Side-chain swaps in a minibinder against a HEPN domain-containing protein

A tyrosine stands out on a helix of the target, a HEPN domain-containing protein from Hyphomicrobiales, with charged residues around it and a histidine nearby. An 80-residue minibinder lays its second and third helices across this site. Every structure and outcome here comes from a computer prediction, and no binding has been measured.

Target sequence: MNDAKFRENDLFRGDRDNSRTNACVGDNGGRYDLYDYALGYFDAALILLRAAQQSGAIVDTLVYPACYSYRHSLELFMKWLVNEMGRLLADEELKAAKVHDLTKNWNRAAEGFQKLPKHIAKPAEIELIALAIRCVDEIDPNGETFRFSDDRKERQHLKEWSLINLTVLLGYAEGTIEIMKDWQYRLDSYRENR

Starting binder: MTNQENKEAAEKYLREKLEELLRLVKKGKMLKRAALEEAKKLLRRVFQRYNAGAFLEDQYYELGELIFDYASRIRKAKRE

Structure prediction before any mutation:
Amino acid sequence: MNDAKFRENDLFRGDRDNSRTNACVGDNGGRYDLYDYALGYFDAALILLRAAQQSGAIVDTLVYPACYSYRHSLELFMKWLVNEMGRLLADEELKAAKVHDLTKNWNRAAEGFQKLPKHIAKPAEIELIALAIRCVDEIDPNGETFRFSDDRKERQHLKEWSLINLTVLLGYAEGTIEIMKDWQYRLDSYRENR
Amino acid sequence: MTNQENKEAAEKYLREKLEELLRLVKKGKMLKRAALEEAKKLLRRVFQRYNAGAFLEDQYYELGELIFDYASRIRKAKRE
């Protein structure tokens, strides 16, 4: 079990007695990329949103990590998507911008879809993702809105917003993750058939 | 045979194979991962036939969309 190649410490280590909750990370068992990370954050958002459906008492505190996880998953997914398209098209100019701005990378992904076979992404799927990106970019353009109570100039976040309904958001989040999984499968299929 | 005749025959074959994959997954007789790999093989076959001139470009996209629609259904399927 102890492999000198991998580091550990008191908090971050394997445990033989609880082996079913040993998570494989890094290079252990394969390469984990932005898509794998995006899946994790989407799953976290869904878990939190579903928990909020069962108890209204916790919605006022769960909104922050749920929206953060959803926003972060979209950022990672956009970056993965653009990078994957660039690889498939052999286009060194098509790569993710290293920014928090969702719209920049979404515009690059949309350009990439124009160069890929039309059956990869349906118009309705593109419309749903574009809507999600636009709505998130309005409320959380920098990725900070749900992580901190105030911005860097000590102005309170969310002052112009009063309510975020977690049932409405759950519905969109469920659609988003399914599209992400469908696009990954279709792009992977395209790569293997080349 | 004409491109339209080729497309119609391929579509019938694909629907039969993909419905069987979906049925096996729903019955718990086939893992989702295995069924999704079989769908990729069907797409490869369609692509190879397209490159050989059997299909028009729009027909190739239509056949691919059919396979991808079934793949989504397989991934979402719940065991009966």

Each design alters the baseline, meaning the best binder so far, and every swap is in the binder.

1. What does F47Y do on helix 2, where the phenylalanine rests against the target's N193? Result: the swap is predicted to be harmless but no help, and the baseline stays. The tyrosine only grazes N193, so its hydroxyl seems to add little here.

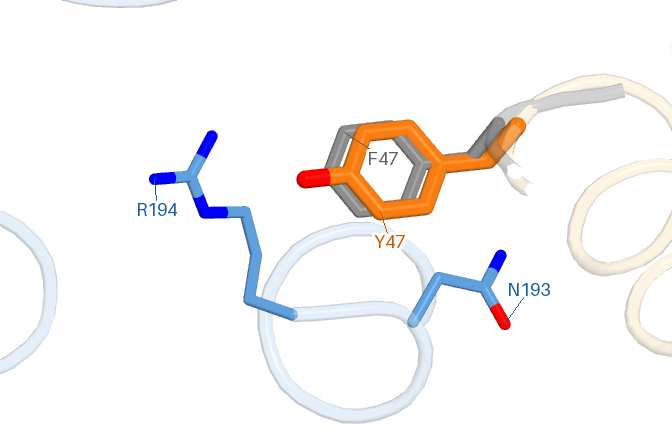
F47Y is shown near target N193 and R194, with the old side chain gray, the new one orange and target residues blue. Each close-up shows one of several predicted models, with close polar atoms joined by dashes; the text counts only contacts that most of the models share.

2. Binder R75, on helix 3, forms salt bridges with target E178 and D182, hydrogen-bonds to the E178 backbone and lies against the like-charged K181. How does R75Y fare? Result: it is a poorer predicted binder and is dropped. The design cannot be placed reliably on the target, but losing a positive charge beside acidic residues is a plausible cause.

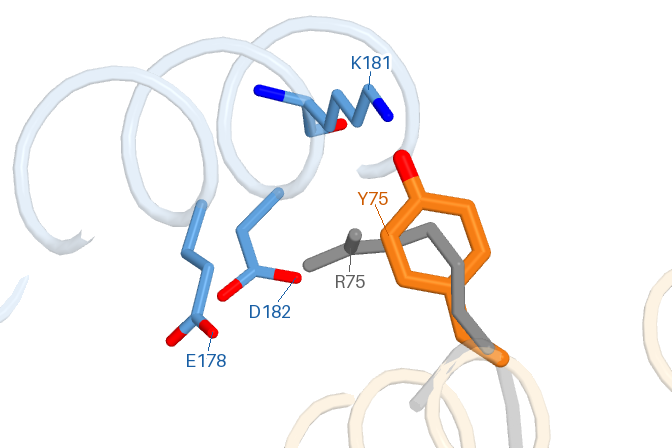
R75Y is shown with target E178, K181 and D182.

3. What follows from Y61D, which replaces a helix 3 ring lying across target P117, K118 and H119? Result: it is predicted to improve binding and becomes the baseline. The aspartate still touches K118 and hydrogen-bonds to its backbone and to H119. A small hydrogen-bond acceptor apparently suits this spot better than a broad ring.

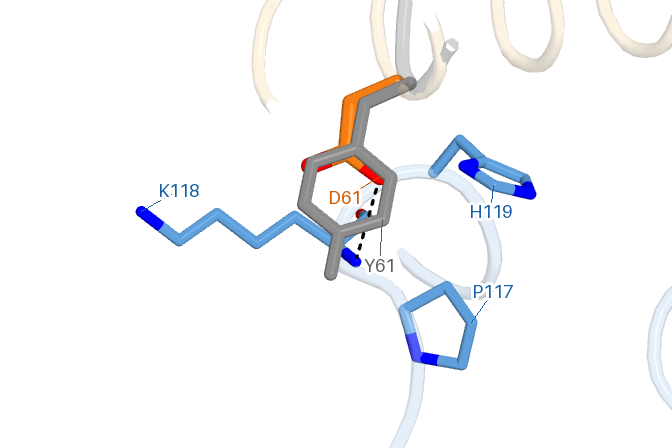
Y61D is shown with target P117, K118 and H119.

4. On helix 2, L36 meets target Y185 through packing and a backbone hydrogen bond, L43 grazes target S189 and N193, and F47 rests on N193. What does L36K/L43Y/F47Y do? Result: this design is predicted to bind better, and all three swaps carry forward. K36 keeps the leucine's contacts. Y43 hydrogen-bonds to target H119 and nestles against H119, S189 and Y190, while Y47 reaches Y190 and N193. Elsewhere, binder K40 gains a backbone hydrogen bond to Y185 and D61 loses its bond to target K118. Y43 gains the most contact, but no design isolates its contribution.

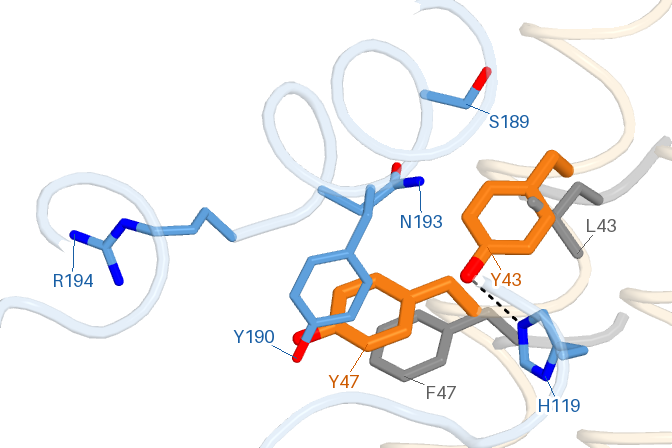
L43Y and F47Y are shown with target H119, S189, Y190, N193 and R194.

5. Binder A39, on helix 2, only brushes target Y185. Does A39F make a difference? Result: predicted binding is about the same, so the alanine stays. The larger phenylalanine also makes only glancing contact with Y185, suggesting that it finds no useful ring stacking.

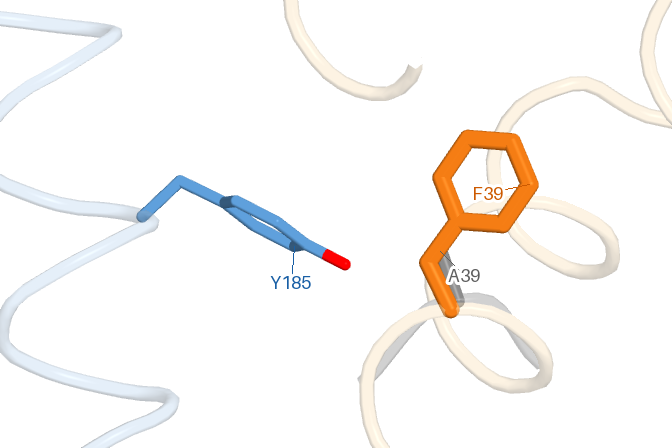
A39F is shown with target Y185.

6. What about K36E/Y43L/Y47Q, where K36 contacts target Y185, Y43 contacts H119, S189 and Y190, and Y47 contacts Y190 and N193? Result: the combination is predicted to impair binding severely and is discarded. The modelled complex is too uncertain to read contacts from. Lost aromatic packing or the charge reversal at position 36 could each contribute.

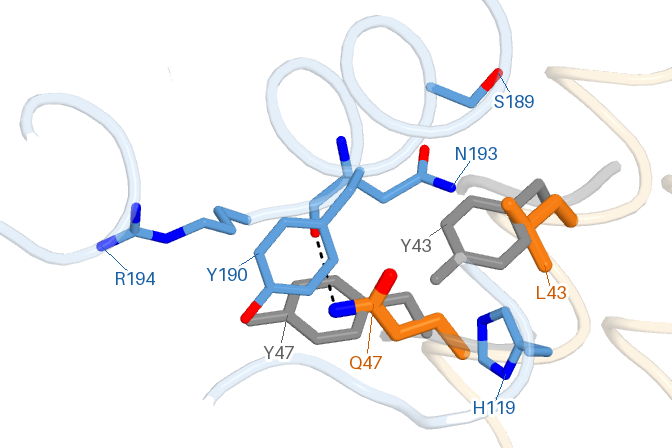
Y43L and Y47Q are shown with target H119, S189, Y190, N193 and R194.

7. Binder Y60, on helix 3, leans on target P117 and H119. How does Y60L compare? Result: it is predicted to bind about equally well, and the baseline is unchanged. Leucine keeps the H119 contact without reaching P117, which suggests that touching P117 matters little.

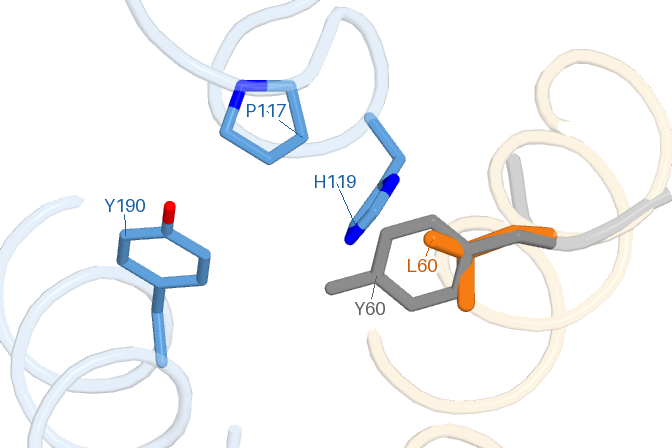
Y60L is shown with target P117, H119 and Y190.

8. Binder K40, on helix 2, lies along target Y185 and S189, has a backbone hydrogen bond to Y185, and forms salt bridges with D188 and E192. What comes of K40H? Result: it is predicted to diminish binding, so the lysine stays. Histidine keeps the packing and backbone bond and adds a hydrogen bond to S189, but the salt bridges vanish. Shorter and mostly uncharged, it probably suits these acids less well.

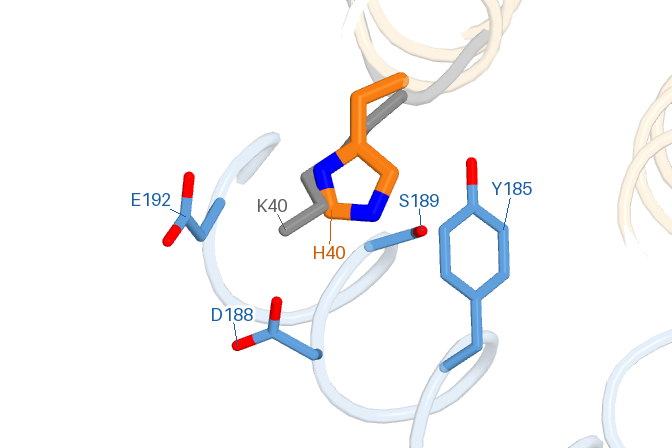
K40H is shown with target Y185, D188, S189 and E192.

9. What is the effect of F68S, at a helix 3 position set among target H119, Y185, R186 and S189? Result: the design is predicted to bind worse and is set aside. Serine retains only the R186 contact, likely leaving unfilled space in the middle of the interface.

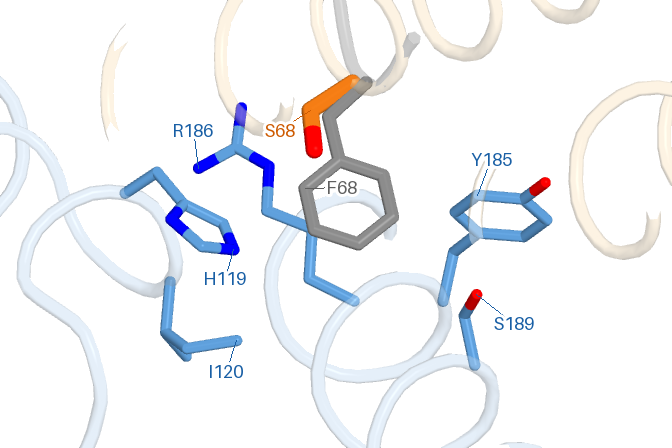
F68S is shown with target H119, I120, Y185, R186 and S189.

10. Binder N51, on helix 2, makes no consistent contact with the target. Does N51E matter? Result: it is predicted to be helpful and joins the baseline. The glutamate makes no lasting contact either, although binder D61 regains its hydrogen bond to the backbone of target K118. The contacts offer no direct explanation.

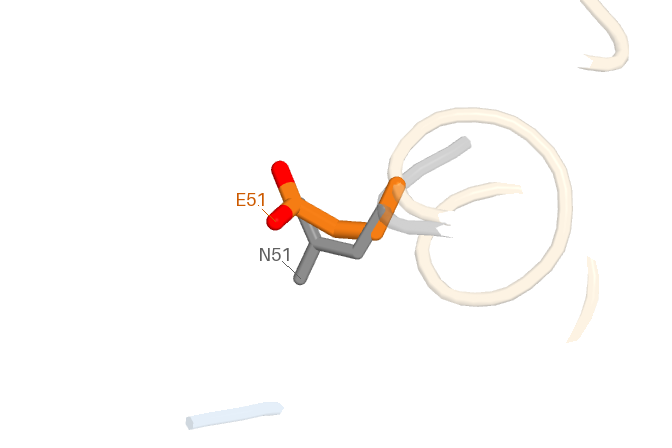
N51E is shown with no target residue close enough to draw.

11. With binder A39 still just brushing target Y185, what does A39R do? Result: it is a far poorer predicted binder and is rejected. Arginine presses against Y185 and hydrogen-bonds to it, but binder K36 and K40 lose their backbone bonds to that tyrosine, and K40 leaves target S189. Since phenylalanine is tolerated here, bulk alone is an unlikely cause. The arginine's charge or its new bond may disturb how the helix sits.

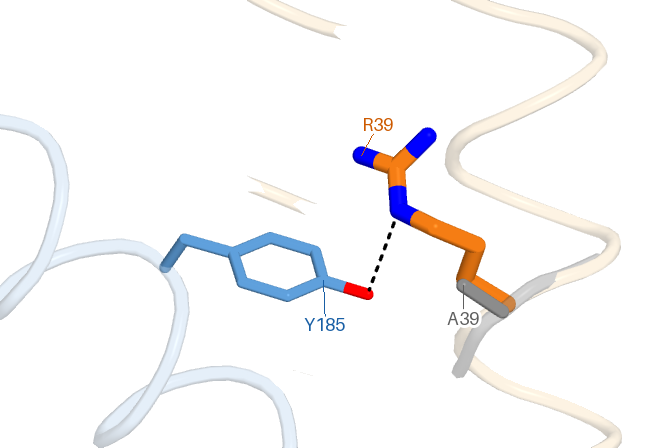
A39R is shown with target Y185.

12. Binder A39 grazes target Y185, E65 on helix 3 forms a salt bridge with target K122, and F68 sits among H119, Y185, R186 and S189. How does A39I/E65T/F68M fare? Result: the set is predicted to be harmful and is not kept. I39 now rests on Y185, but T65 gives up K122 and M68 holds only Y185 and R186. The losses may outweigh the gain, though no single swap can be blamed.

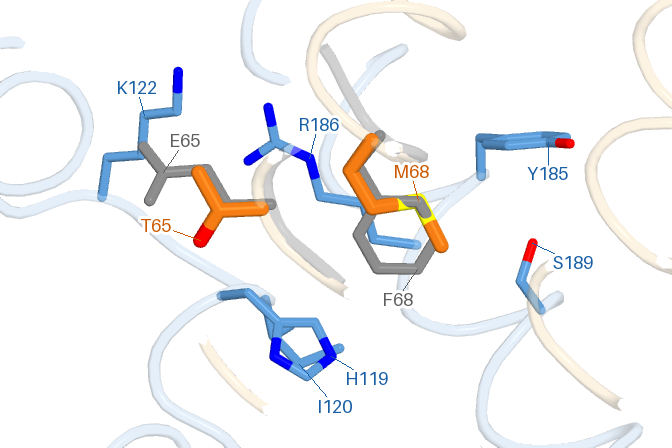
F68M and E65T are shown with target H119, I120, K122, Y185, R186 and S189.

13. What happens with M30I, in a binder loop that has no regular contact with the target? Result: it is predicted to leave binding essentially unchanged, and the methionine stays. Isoleucine also stays out of the interface, which probably explains the neutral outcome.

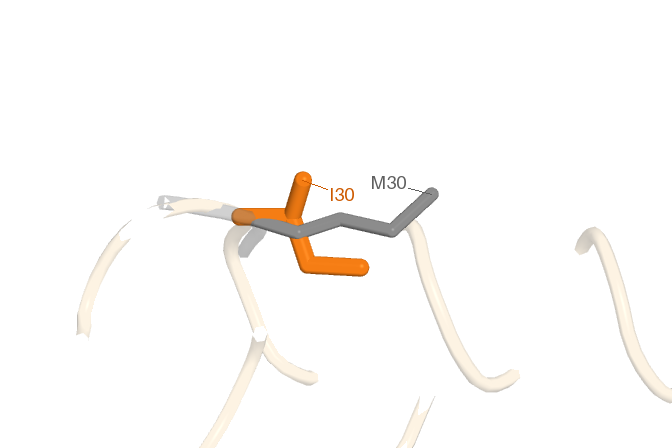
M30I is shown with no target residue in drawing range.

14. Binder R75 still pairs with target E178 and D182 and lies against K181. What does R75W bring? Result: it is predicted to diminish binding sharply, so the arginine remains. Tryptophan rests on E178 and K181 without the arginine's salt bridges or backbone hydrogen bond. Binder K76 picks up a salt bridge to E178, while E65 loses its bridge to target K122. As with tyrosine, an aromatic ring seems a poor substitute for charge pairing.

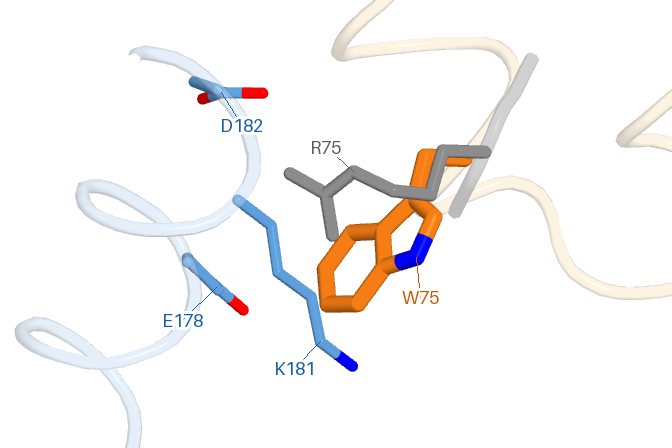
R75W is shown with target E178, K181 and D182.

15. Does R45E change anything, reversing a helix 2 charge that has no steady partner on the target? Result: it is predicted to boost binding and becomes the baseline. E45 has no steady partner either, so the contacts do not explain the gain. A shift in the binder's overall charge is one possibility.

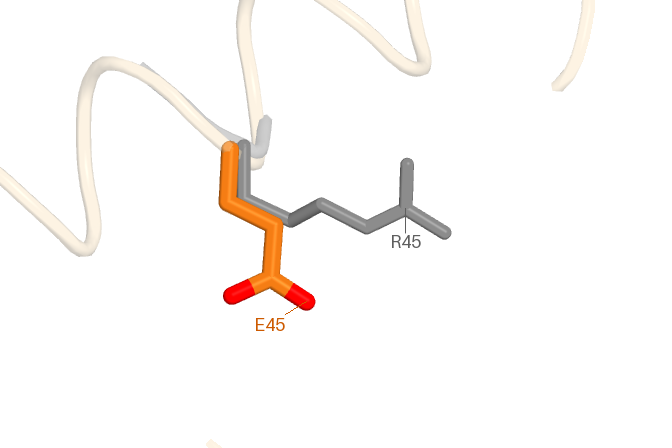
R45E is shown with no target residue near enough to appear.

16. Binder Y43 hydrogen-bonds to target H119 and touches S189, Y190 and N193; R44, also on helix 2, skims target E192 and N193; and F68 contacts H119, Y185, R186 and S189. What does Y43E/R44L/F68Y do? Result: the design is predicted to bind much worse and is dropped. E43 bonds instead to target N193 and R194, L44 rests on N193, and Y68 adds target I120 to the phenylalanine's contacts. Losing the ring at position 43 may cost more than these contacts repay, but the swaps cannot be separated.

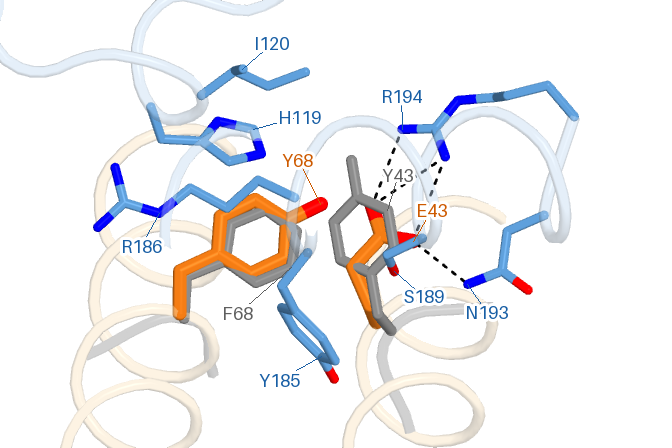
F68Y and Y43E are shown with target H119, I120, Y185, R186, S189, N193 and R194.

17. Binder G64, on helix 3, lies just within reach of target H119. How does G64T fare? Result: it is predicted to impair binding greatly, and the glycine stays. Threonine and binder E65 now press on H119, while binder Y43 loses both its hydrogen bond and its packing there. Glycine probably leaves the room that H119 needs to meet Y43.

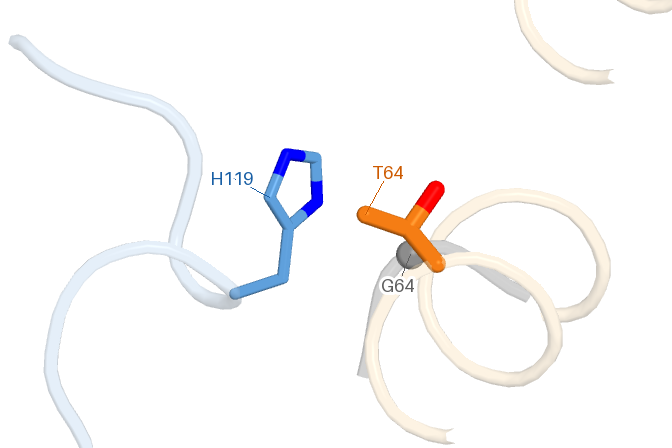
G64T is shown with target H119.

The best overall is design 15, which carries L36K/L43Y/R45E/F47Y/N51E/Y61D. It is a far better predicted binder than the start, and its interface is modelled with confidence.

Final binder: MTNQENKEAAEKYLREKLEELLRLVKKGKMLKRAAKEEAKKLYREVYQRYEAGAFLEDQYDELGELIFDYASRIRKAKRE

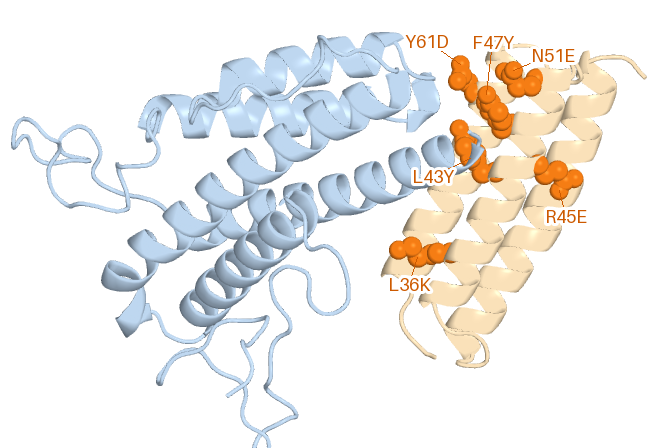
The final complex is shown with the target pale blue, the binder pale orange and the side chains that differ from the start as orange spheres.

The predictions favor a binder that surrounds the target's H119, with a small acceptor such as aspartate at position 61, phenylalanine at 68 and glycine leaving room at 64. They also favor tyrosine at 43, though its support comes from combined swaps. F68 extends to target Y185, where binder positions 36 and 40 add packing and backbone hydrogen bonds.

Around this core, the predictions favor long, positive side chains facing the target's acids: lysine at 40 for D188 and E192, and arginine at 75 for E178 and D182. Binder E65 and D69 pair with target K122, although neither is tested alone. Glutamates at 45 and 51 are favored for reasons the contacts leave open, while the single swaps tried at 30, 47 and 60 make little difference.

The changes to avoid, by these predictions, are aromatic rings at 75, histidine at 40, serine at 68, arginine at 39 and threonine at 64. The last two suggest a wider lesson: a side chain can gain contacts of its own and still lower predicted binding when its neighbors lose theirs.